# Interface substitutions in a minibinder against an Aquibium DUF86 protein

The target was the DUF86 domain-containing protein from Aquibium.

Target sequence: MSSTKSPVVRLLHIRHDIEAMIASVDGMADQEIVASHIHRRALERSIEIVSEAAKALPDWLRETEPKIPWKDIIGIGNLLRHEYYRIDDTTMLSILRIHLPTLLDAVGRMERRVPGTSA

Starting binder sequence: QTIIREFFKELAEGEGEDEYTAETLEIFFFLLEDVDIDDPKDVRSVVKFFKAFYPDFSEEDLRELRREIREQ

Here is the predicted structure of the unmutated complex.
């Protein structure tokens, strides 16, 4: 009988991907970020991966953070898998500067609620 | 043979690397295929993204990996 990834592992991957996206734009002006075609595509791919991991979390775990807009987070990953969807400049910057830091804090709280996240 | 896979295995040292490495490699292969190696802005962006995972990653590493991918 096969098993799925544990919630601990999924949260770890979400945290690492968010931290990497934030670090990748550290010290960059907003104009610099949105002007870079390759950086935008890398961020879109990373956001899709975070979205898929969030979708795979148990319902009970997402429900411990009800203020996080899980439907929007999961929905953007579904949209990004469509071949012509791209995130516009304003939305990308809001994700990077506001929404990713907020989600990172929530993931940290969720990690403390899942057995085996300490050590 | 994939020298690239061995390179990223060395860079992906640390806990949880089996699953984390696979997802990270997918992003890195995507970037390596799309980067315009002659555009300094592209190169800086990709190097900065790789350094977020592997702080010692350099522009020379990027150029070597791109050459190796093109040889495959």
């Amino acid at each position: 009988m096969s098993s799925t990834k544990s919630p601990v592992v999924r949260l770890l991957h979400i945290r690492h991907d968010i931290e990497a996206m934030i670090a990748s734009v550290d010290g960059m002006a907003d104009q610099e970020i949105v002007a870079s075609h390759i950086h935008r595509r890398a961020l879109e791919r990373s956001i899709e991966i975070v979205s898929e991991a969030a979708k795979a979390l148990p319902d009970w775990l997402r429900e411990t953070e009800p203020k996080i807009p899980w439907k929007d987070i999961i929905g953007i990953g579904n949209l990004l898998r469509h071949e012509y969807y791209r995130i516009d400049d304003t939305t990308m910057l809001s994700i990077l500067r506001i929404h990713l830091p907020t989600l990172l804090d929530a993931v940290g709280r969720m990690e403390r609620r899942v057995p085996g996240t300490s050590a | 043979q994939t020298i690239i896979r061995e390179f990223f295995k060395e860079l992906a040292e640390g806990e949880g690397e089996d699953e984390y490495t696979a997802e990270t490699l997918e992003i890195f292969f995507f970037l390596l295929e799309d980067v315009d190696i002659d555009d300094p802005k592209d190169v800086r962006s990709v190097v900065k993204f790789f350094k977020a995972f592997y702080p010692d990653f350099s522009e020379e590493d990027l150029r070597e990996l791109r050459r190796e991918i093109r040889e495959q």

All structures and changes in binding described here were computed, and none was measured.

## Binder helix 3

The first mutant was Ser45Leu + Phe49Val. Binder Ser45 had formed hydrogen bonds with target Ser36 and His39, and Phe49 had rested against target Ser24 and Ala42. Introduced into the starting design, the pair produced a predicted loss in binding and was discarded. The mutant could not be placed reliably on the target. Removal of the serine hydroxyl, a gap left by the smaller valine, or both may have been responsible.

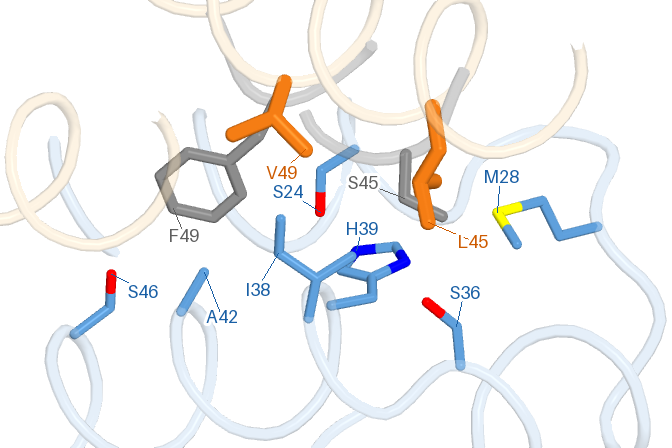
Ser45Leu + Phe49Val near target Ser24, Ser36, His39 and Ala42, with old side chains in gray, new ones in orange and target residues in blue. Dashes in these pictures mark polar contacts in a single prediction; the text counts only contacts that most of the models share.

Phe53Tyr added a hydroxyl to a binder ring that lay against target Ala20. This mutant was predicted to bind better and became the best design so far. Tyr53 preserved the Ala20 contact and formed a hydrogen bond with target Asp17, which suggested that it supplied a polar interaction at no cost in packing.

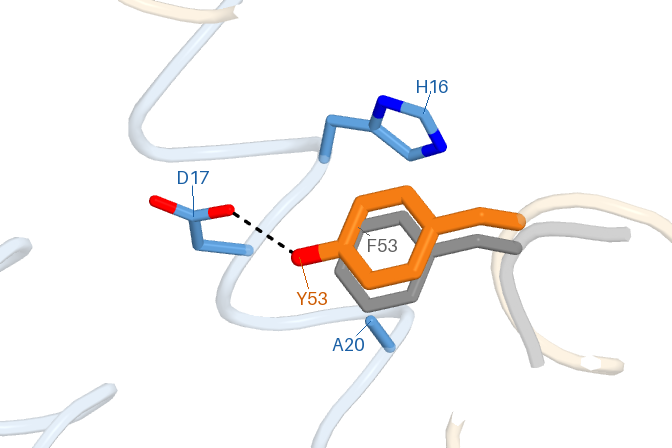
Phe53Tyr with target His16, Asp17 and Ala20.

## Binder helices 2 and 3 and the loop before helix 2

In Ile27Met + Leu31Arg + Lys48Arg, binder Ile27 had contacted target Ile49, and Leu31 had covered target Ile38 and Ala42. Lys48 had run along target Ser24, Val25 and Met28, donating a hydrogen bond to the backbone of target Asp26. By the model's reckoning, the mutant was a far weaker binder than the best design so far, and it was rejected. No dependable complex emerged. A charge on the nonpolar patch beneath position 31 was a plausible cause, although the substitutions were not separated.

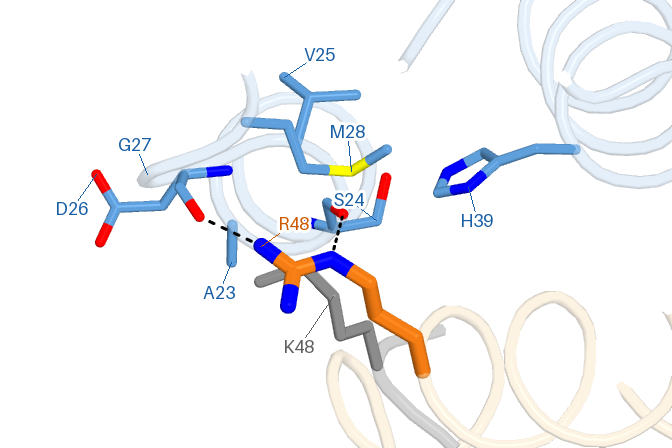
Lys48Arg with target Ser24, Val25, Asp26 and Met28.

Leu31Ile + Tyr53Phe reshaped the side chain over target Ile38 and Ala42 and removed the hydroxyl bonded to target Asp17. The combination produced a large predicted loss, with no well-defined binding arrangement, and was not kept. Undoing the earlier gain at position 53 probably contributed, and the β-branched isoleucine may also have fitted less well than leucine.

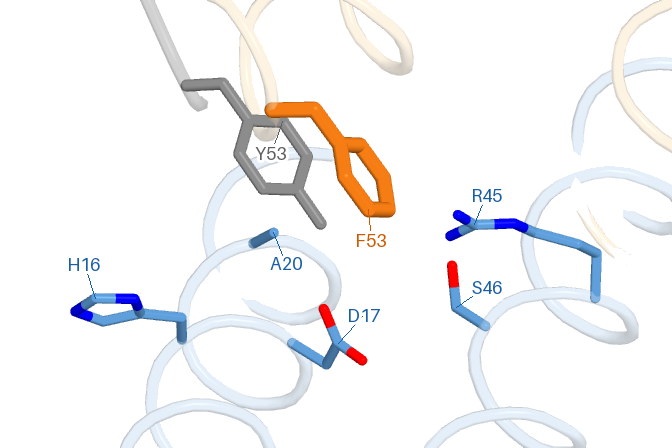
Tyr53Phe with target His16, Asp17 and Ala20.

Ile27His placed a polar ring where the binder had touched target Ile49. The mutant showed neither a clear gain nor a clear loss in predicted binding, so Ile27 stayed. His27 contacted target Ala42, Arg45 and Ser46 and hydrogen-bonded to the Ala42 backbone, while binder Tyr20 gained a hydrogen bond to target Asp17. These additions may have been offset by losses elsewhere: binder Glu26 gave up its salt bridge to target Arg45, and binder Val35 its contact with target Ile38.

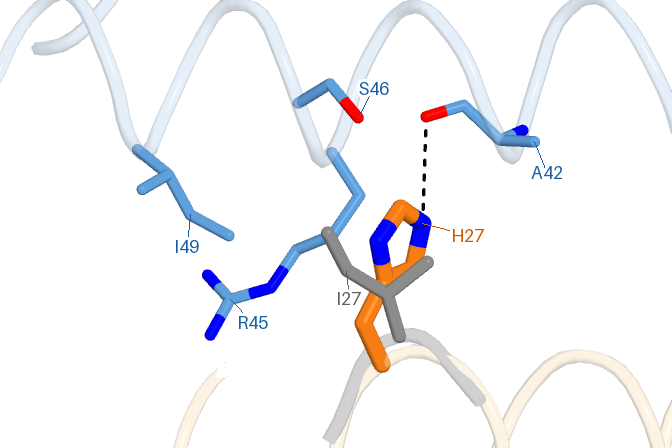
Ile27His with target Ala42, Arg45, Ser46 and Ile49.

Glu19Gln + Asp42Tyr replaced two binder carboxylates, the first salt-bridged to target Lys5 and the second only grazing target Ile38. The model rated the mutant a much weaker binder, and it was set aside. Its position on the target was uncertain. Loss of the charge pair or crowding by the bulky tyrosine could have explained the result.

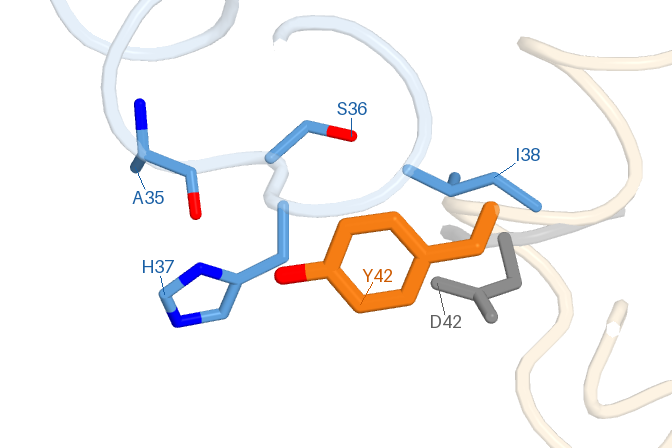
Asp42Tyr, with the mutant superimposed on the earlier design's pose, beside target Ser36, His37 and Ile38.

Glu19Tyr + Tyr20Trp + Tyr53Phe altered the residues that had, respectively, paired with target Lys5, leaned on target His13 and His16, and bonded to target Asp17. Together they lowered predicted binding and were not adopted. Tyr19 met target Leu12 and His16, and binder Thr21 reached target His13, but Trp20 only brushed that histidine. Phe53 lay against target His16 and Ala20 without the hydrogen bond. The missing hydroxyl and the poorly seated tryptophan were both candidate causes.

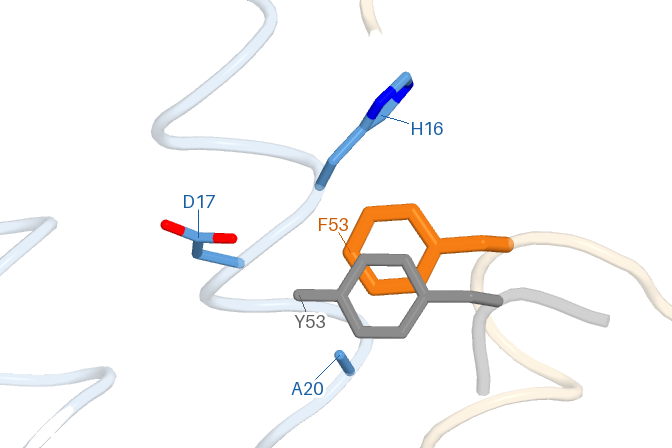
Tyr53Phe beside target His16, Asp17 and Ala20.

The next mutant was Glu19Tyr + Glu26Asp + Phe49Ile. The glutamates had formed salt bridges with target Lys5 and Arg45, respectively, and Phe49 had contacted target Ser24 and Ala42. This mutant was retained, with better predicted binding. Tyr19 lay against target His16 and made a backbone hydrogen bond with it, Asp26 kept the salt bridge, and binder Ile49 settled among target Ile38, His39 and Ala42. Binder Ser45 shifted its packing from target His39 to Ile38, which binder Leu31 and Val35 no longer contacted. A better nonpolar fit at position 49 or the new loop contact may have provided the gain.

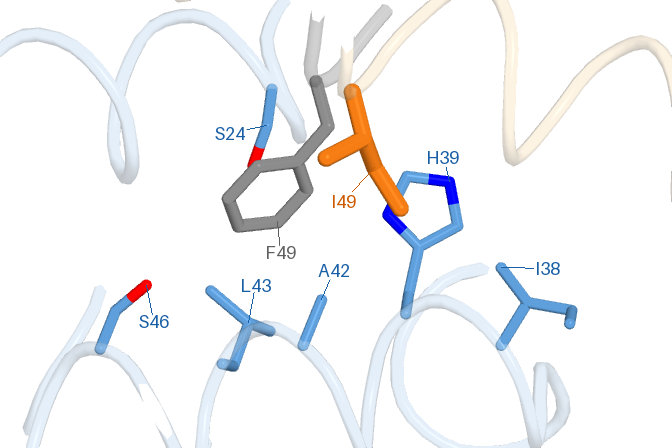
Phe49Ile with target Ser24, Ile38, His39 and Ala42.

Ile27Trp + Ile49Thr exchanged two binder isoleucines, the first adjoining target Arg45, Ser46 and Ile49, and the second target Ile38, His39 and Ala42. The mutant was computed to be far weaker than the best design so far and was discarded. Trp27 contacted target Ala42 and Arg45, whereas Thr49 scarcely reached target Ser24, His39 and Ala42. The small, polar threonine probably underfilled its site, although a penalty from the large tryptophan could not be excluded.

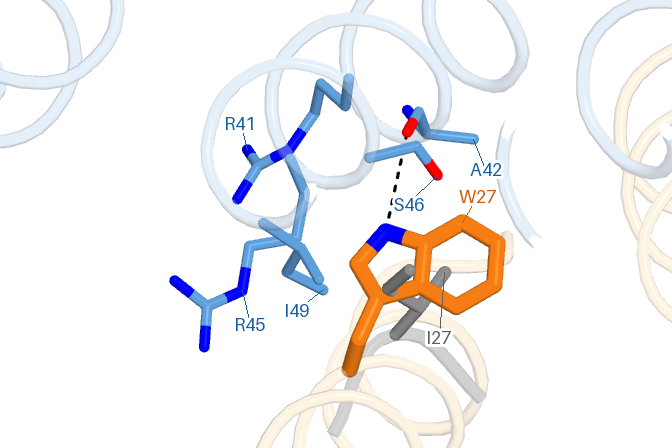
Ile27Trp with target Ala42, Arg45, Ser46 and Ile49.

In Tyr20Met + Ile27Leu, the tyrosine had rested on target His16 and the isoleucine on target Arg45, Ser46 and Ile49. Introduced into the best design so far, the pair produced a predicted gain and was carried forward. Leu27 sat against target Ala42 and Arg45, Met20 had no persistent partner on the target, and binder Tyr53 gained contact with target His16. Leucine is generally more at home in a helix than isoleucine, which may have helped, but the contacts alone did not account for the gain.

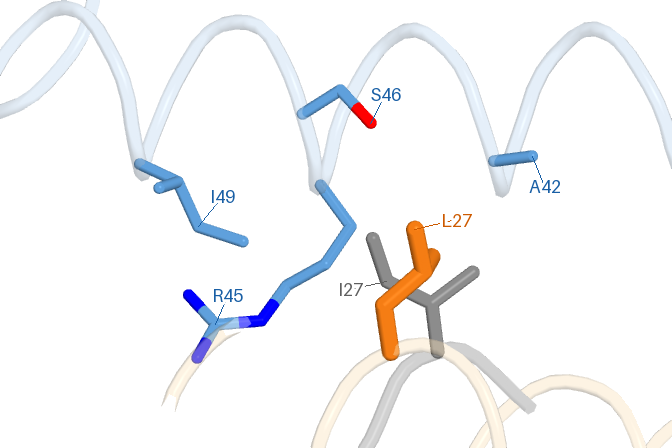
Ile27Leu with target Ala42, Arg45, Ser46 and Ile49.

Tyr19Gln + Asp26Tyr + Tyr53Met removed both binder rings lying on target His16, of which Tyr53 also covered target Ala20, and replaced an aspartate by then only marginally touching target Arg45. The mutant was dropped, with much worse predicted binding. Gln19 hardly engaged target His16, Tyr26 remained at the fringe of target Arg45, and Met53 kept the same neighbors as tyrosine. Flexible side chains may have been poor replacements for flat rings beside the histidine.

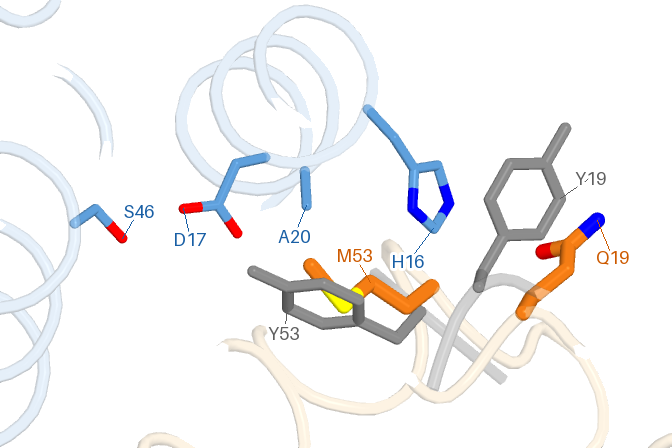
Tyr53Met and Tyr19Gln with target His16, Asp17 and Ala20.

## Along binder helix 2 and its flanking loops

Glu23Leu + Asp39Asn changed a binder glutamate lying against target Ile49 and a loop residue with no regular target contact. The model judged the mutant a weaker binder, and it was not kept. Leu23 still touched target Ile49, but binder Tyr53 lost its contact with target His16, possibly reflecting a small shift in how the binder sat.

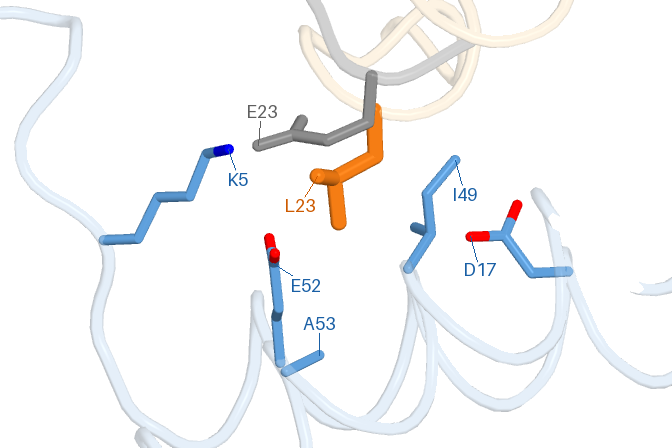
Glu23Leu with target Lys5, Asp17, Ile49 and Glu52.

In Thr21Ala + Gln72Met, the threonine had contacted target His13, while the terminal glutamine had no lasting contact with the target. The substitutions reduced predicted binding and were rejected. Neither new residue engaged the target consistently. Binder Tyr19 and Met20 gained contacts with target His13 and His16, respectively, but binder Tyr53 left His16 and binder Glu23 approached target Asp17. The lost packing and the repulsion between carboxylates may have outweighed the additions.

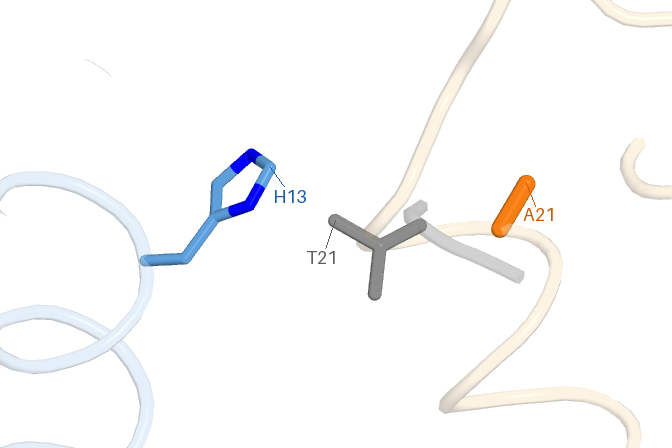
Thr21Ala with target His13.

Glu23Leu + Phe30Ala altered the binder side chains resting on target Ile49 and Arg41, respectively. This mutant was expected to bind worse and was dropped. Leu23 maintained its contact, while Ala30 barely reached the arginine. Binder Leu31 and Ser45 gained packing against target Arg41 and His39, respectively, and binder Asp42 hydrogen-bonded to target His37. These contacts did not reveal which substitution was costly.

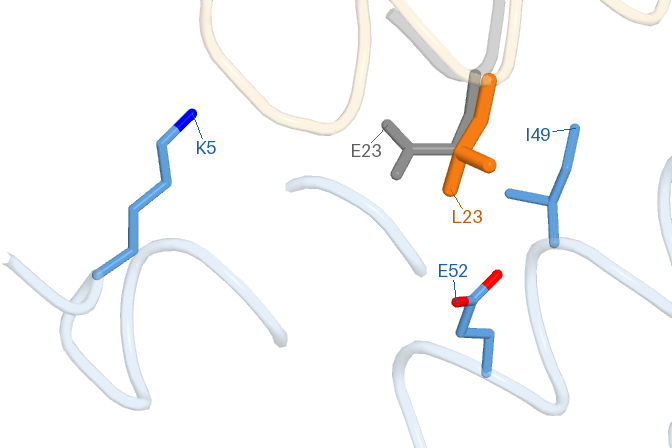
Glu23Leu with target Lys5, Ile49 and Glu52.

Glu23Leu + Arg67Gln paired the same change beside target Ile49 with one in binder helix 4, at a residue lacking any stable target contact. By the model's estimate, the mutant was weaker, and it was discarded. Leu23 again met target Ile49, and Gln67 stayed unengaged. Binder Ser45 gained packing against target His39, while binder Asp34 lost its salt bridge to target Arg41. Losses with three different partners implicated Glu23Leu, although it was never tested alone. The site may have preferred a charged or polar tip.

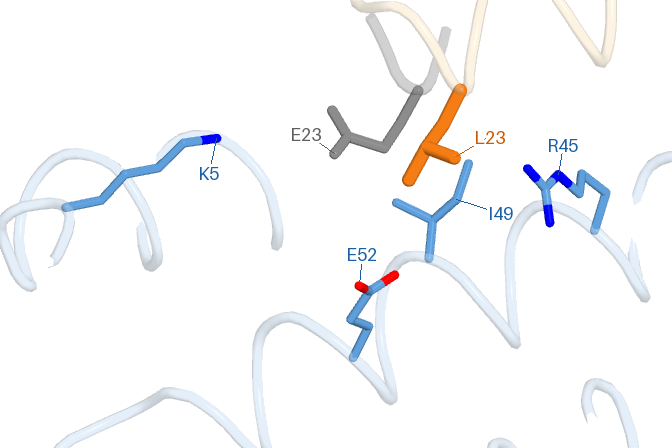
Glu23Leu with target Lys5, Arg45, Ile49 and Glu52.

Phe30Ala + Asp34Ala shortened two binder side chains at target Arg41. Phe30 had packed against it, and Asp34 had formed a salt bridge with it and a hydrogen bond with target His37. The pair produced a predicted gain and was adopted. Ala34 contacted the arginine, Ala30 only skimmed it, and binder Asp42 now packed against and hydrogen-bonded to target His37. Helix-favoring alanines may have steadied helix 2 while Asp42 took over the polar contact. Phe30Ala was thus tolerated here, adding to the suspicion against Glu23Leu.

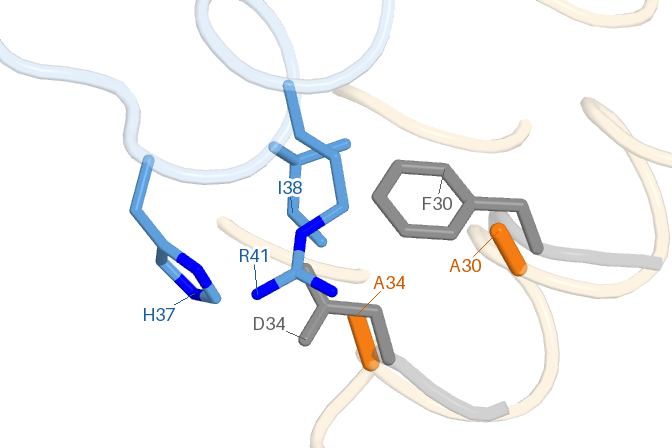
Asp34Ala and Phe30Ala with target His37, Ile38 and Arg41.

Thr24Ile + Asp56Asn changed a binder threonine in glancing contact with target Asp17 and a loop aspartate without a consistent target partner. Predicted binding was about the same, and the mutant was not carried forward. Ile24 only grazed target Asp17 and Ile49, and Asn56 remained unengaged, so both were probably too peripheral to matter much.

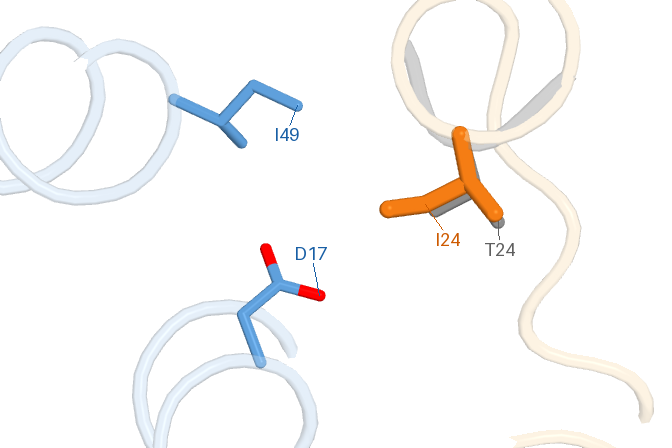
Thr24Ile with target Asp17 and Ile49.

## The whole interface

The best design overall carried Glu19Tyr + Tyr20Met + Glu26Asp + Ile27Leu + Phe30Ala + Asp34Ala + Phe49Ile + Phe53Tyr. It was predicted to bind far better than the starting design, and its interface was modelled with confidence.

Final binder sequence: QTIIREFFKELAEGEGEDYMTAETLDLFFALLEAVDIDDPKDVRSVVKIFKAYYPDFSEEDLRELRREIREQ

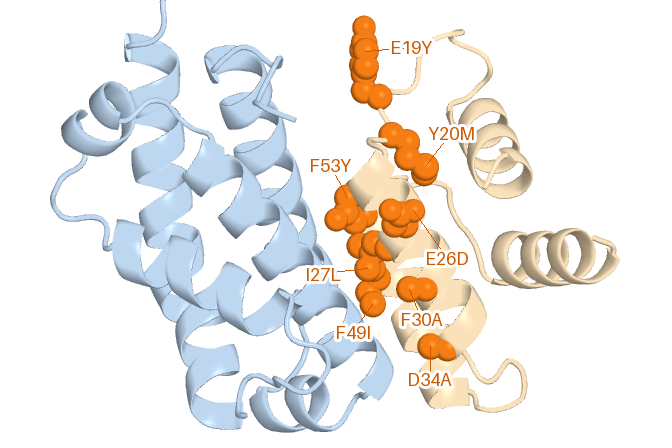
The final complex, with the target in pale blue, the binder in pale orange and side chains that differ from the start as orange spheres.

The predictions favored an aliphatic core, with binder Leu27, Leu31, Val46 and Ile49 covering the target surface around Ile38, Ala42 and Arg45. Polar groups bordered it: binder Asp42 bonded to target His37, Ser45 to target Ser36 and His39, and Lys48 to the backbone of target Asp26. Binder Ala52 and Tyr53 covered target Ala20. Tyrosine at position 53 was the only gain traced to a single substitution, although its initial hydrogen bond to target Asp17 did not persist. At the edges, the favored binder kept Thr21 against target His13 and Glu23 against target Ile49, with tyrosine at 19 and small side chains at 30 and 34, near target Arg41.

The predictions most consistently disfavored leucine at binder position 23 and replacement of Tyr53. They also argued against valine or threonine at 49, methionine or tryptophan at 27, arginine or isoleucine at 31, and larger, more hydrophobic residues at 42 and 45, although each of these was seen only in combination with other substitutions.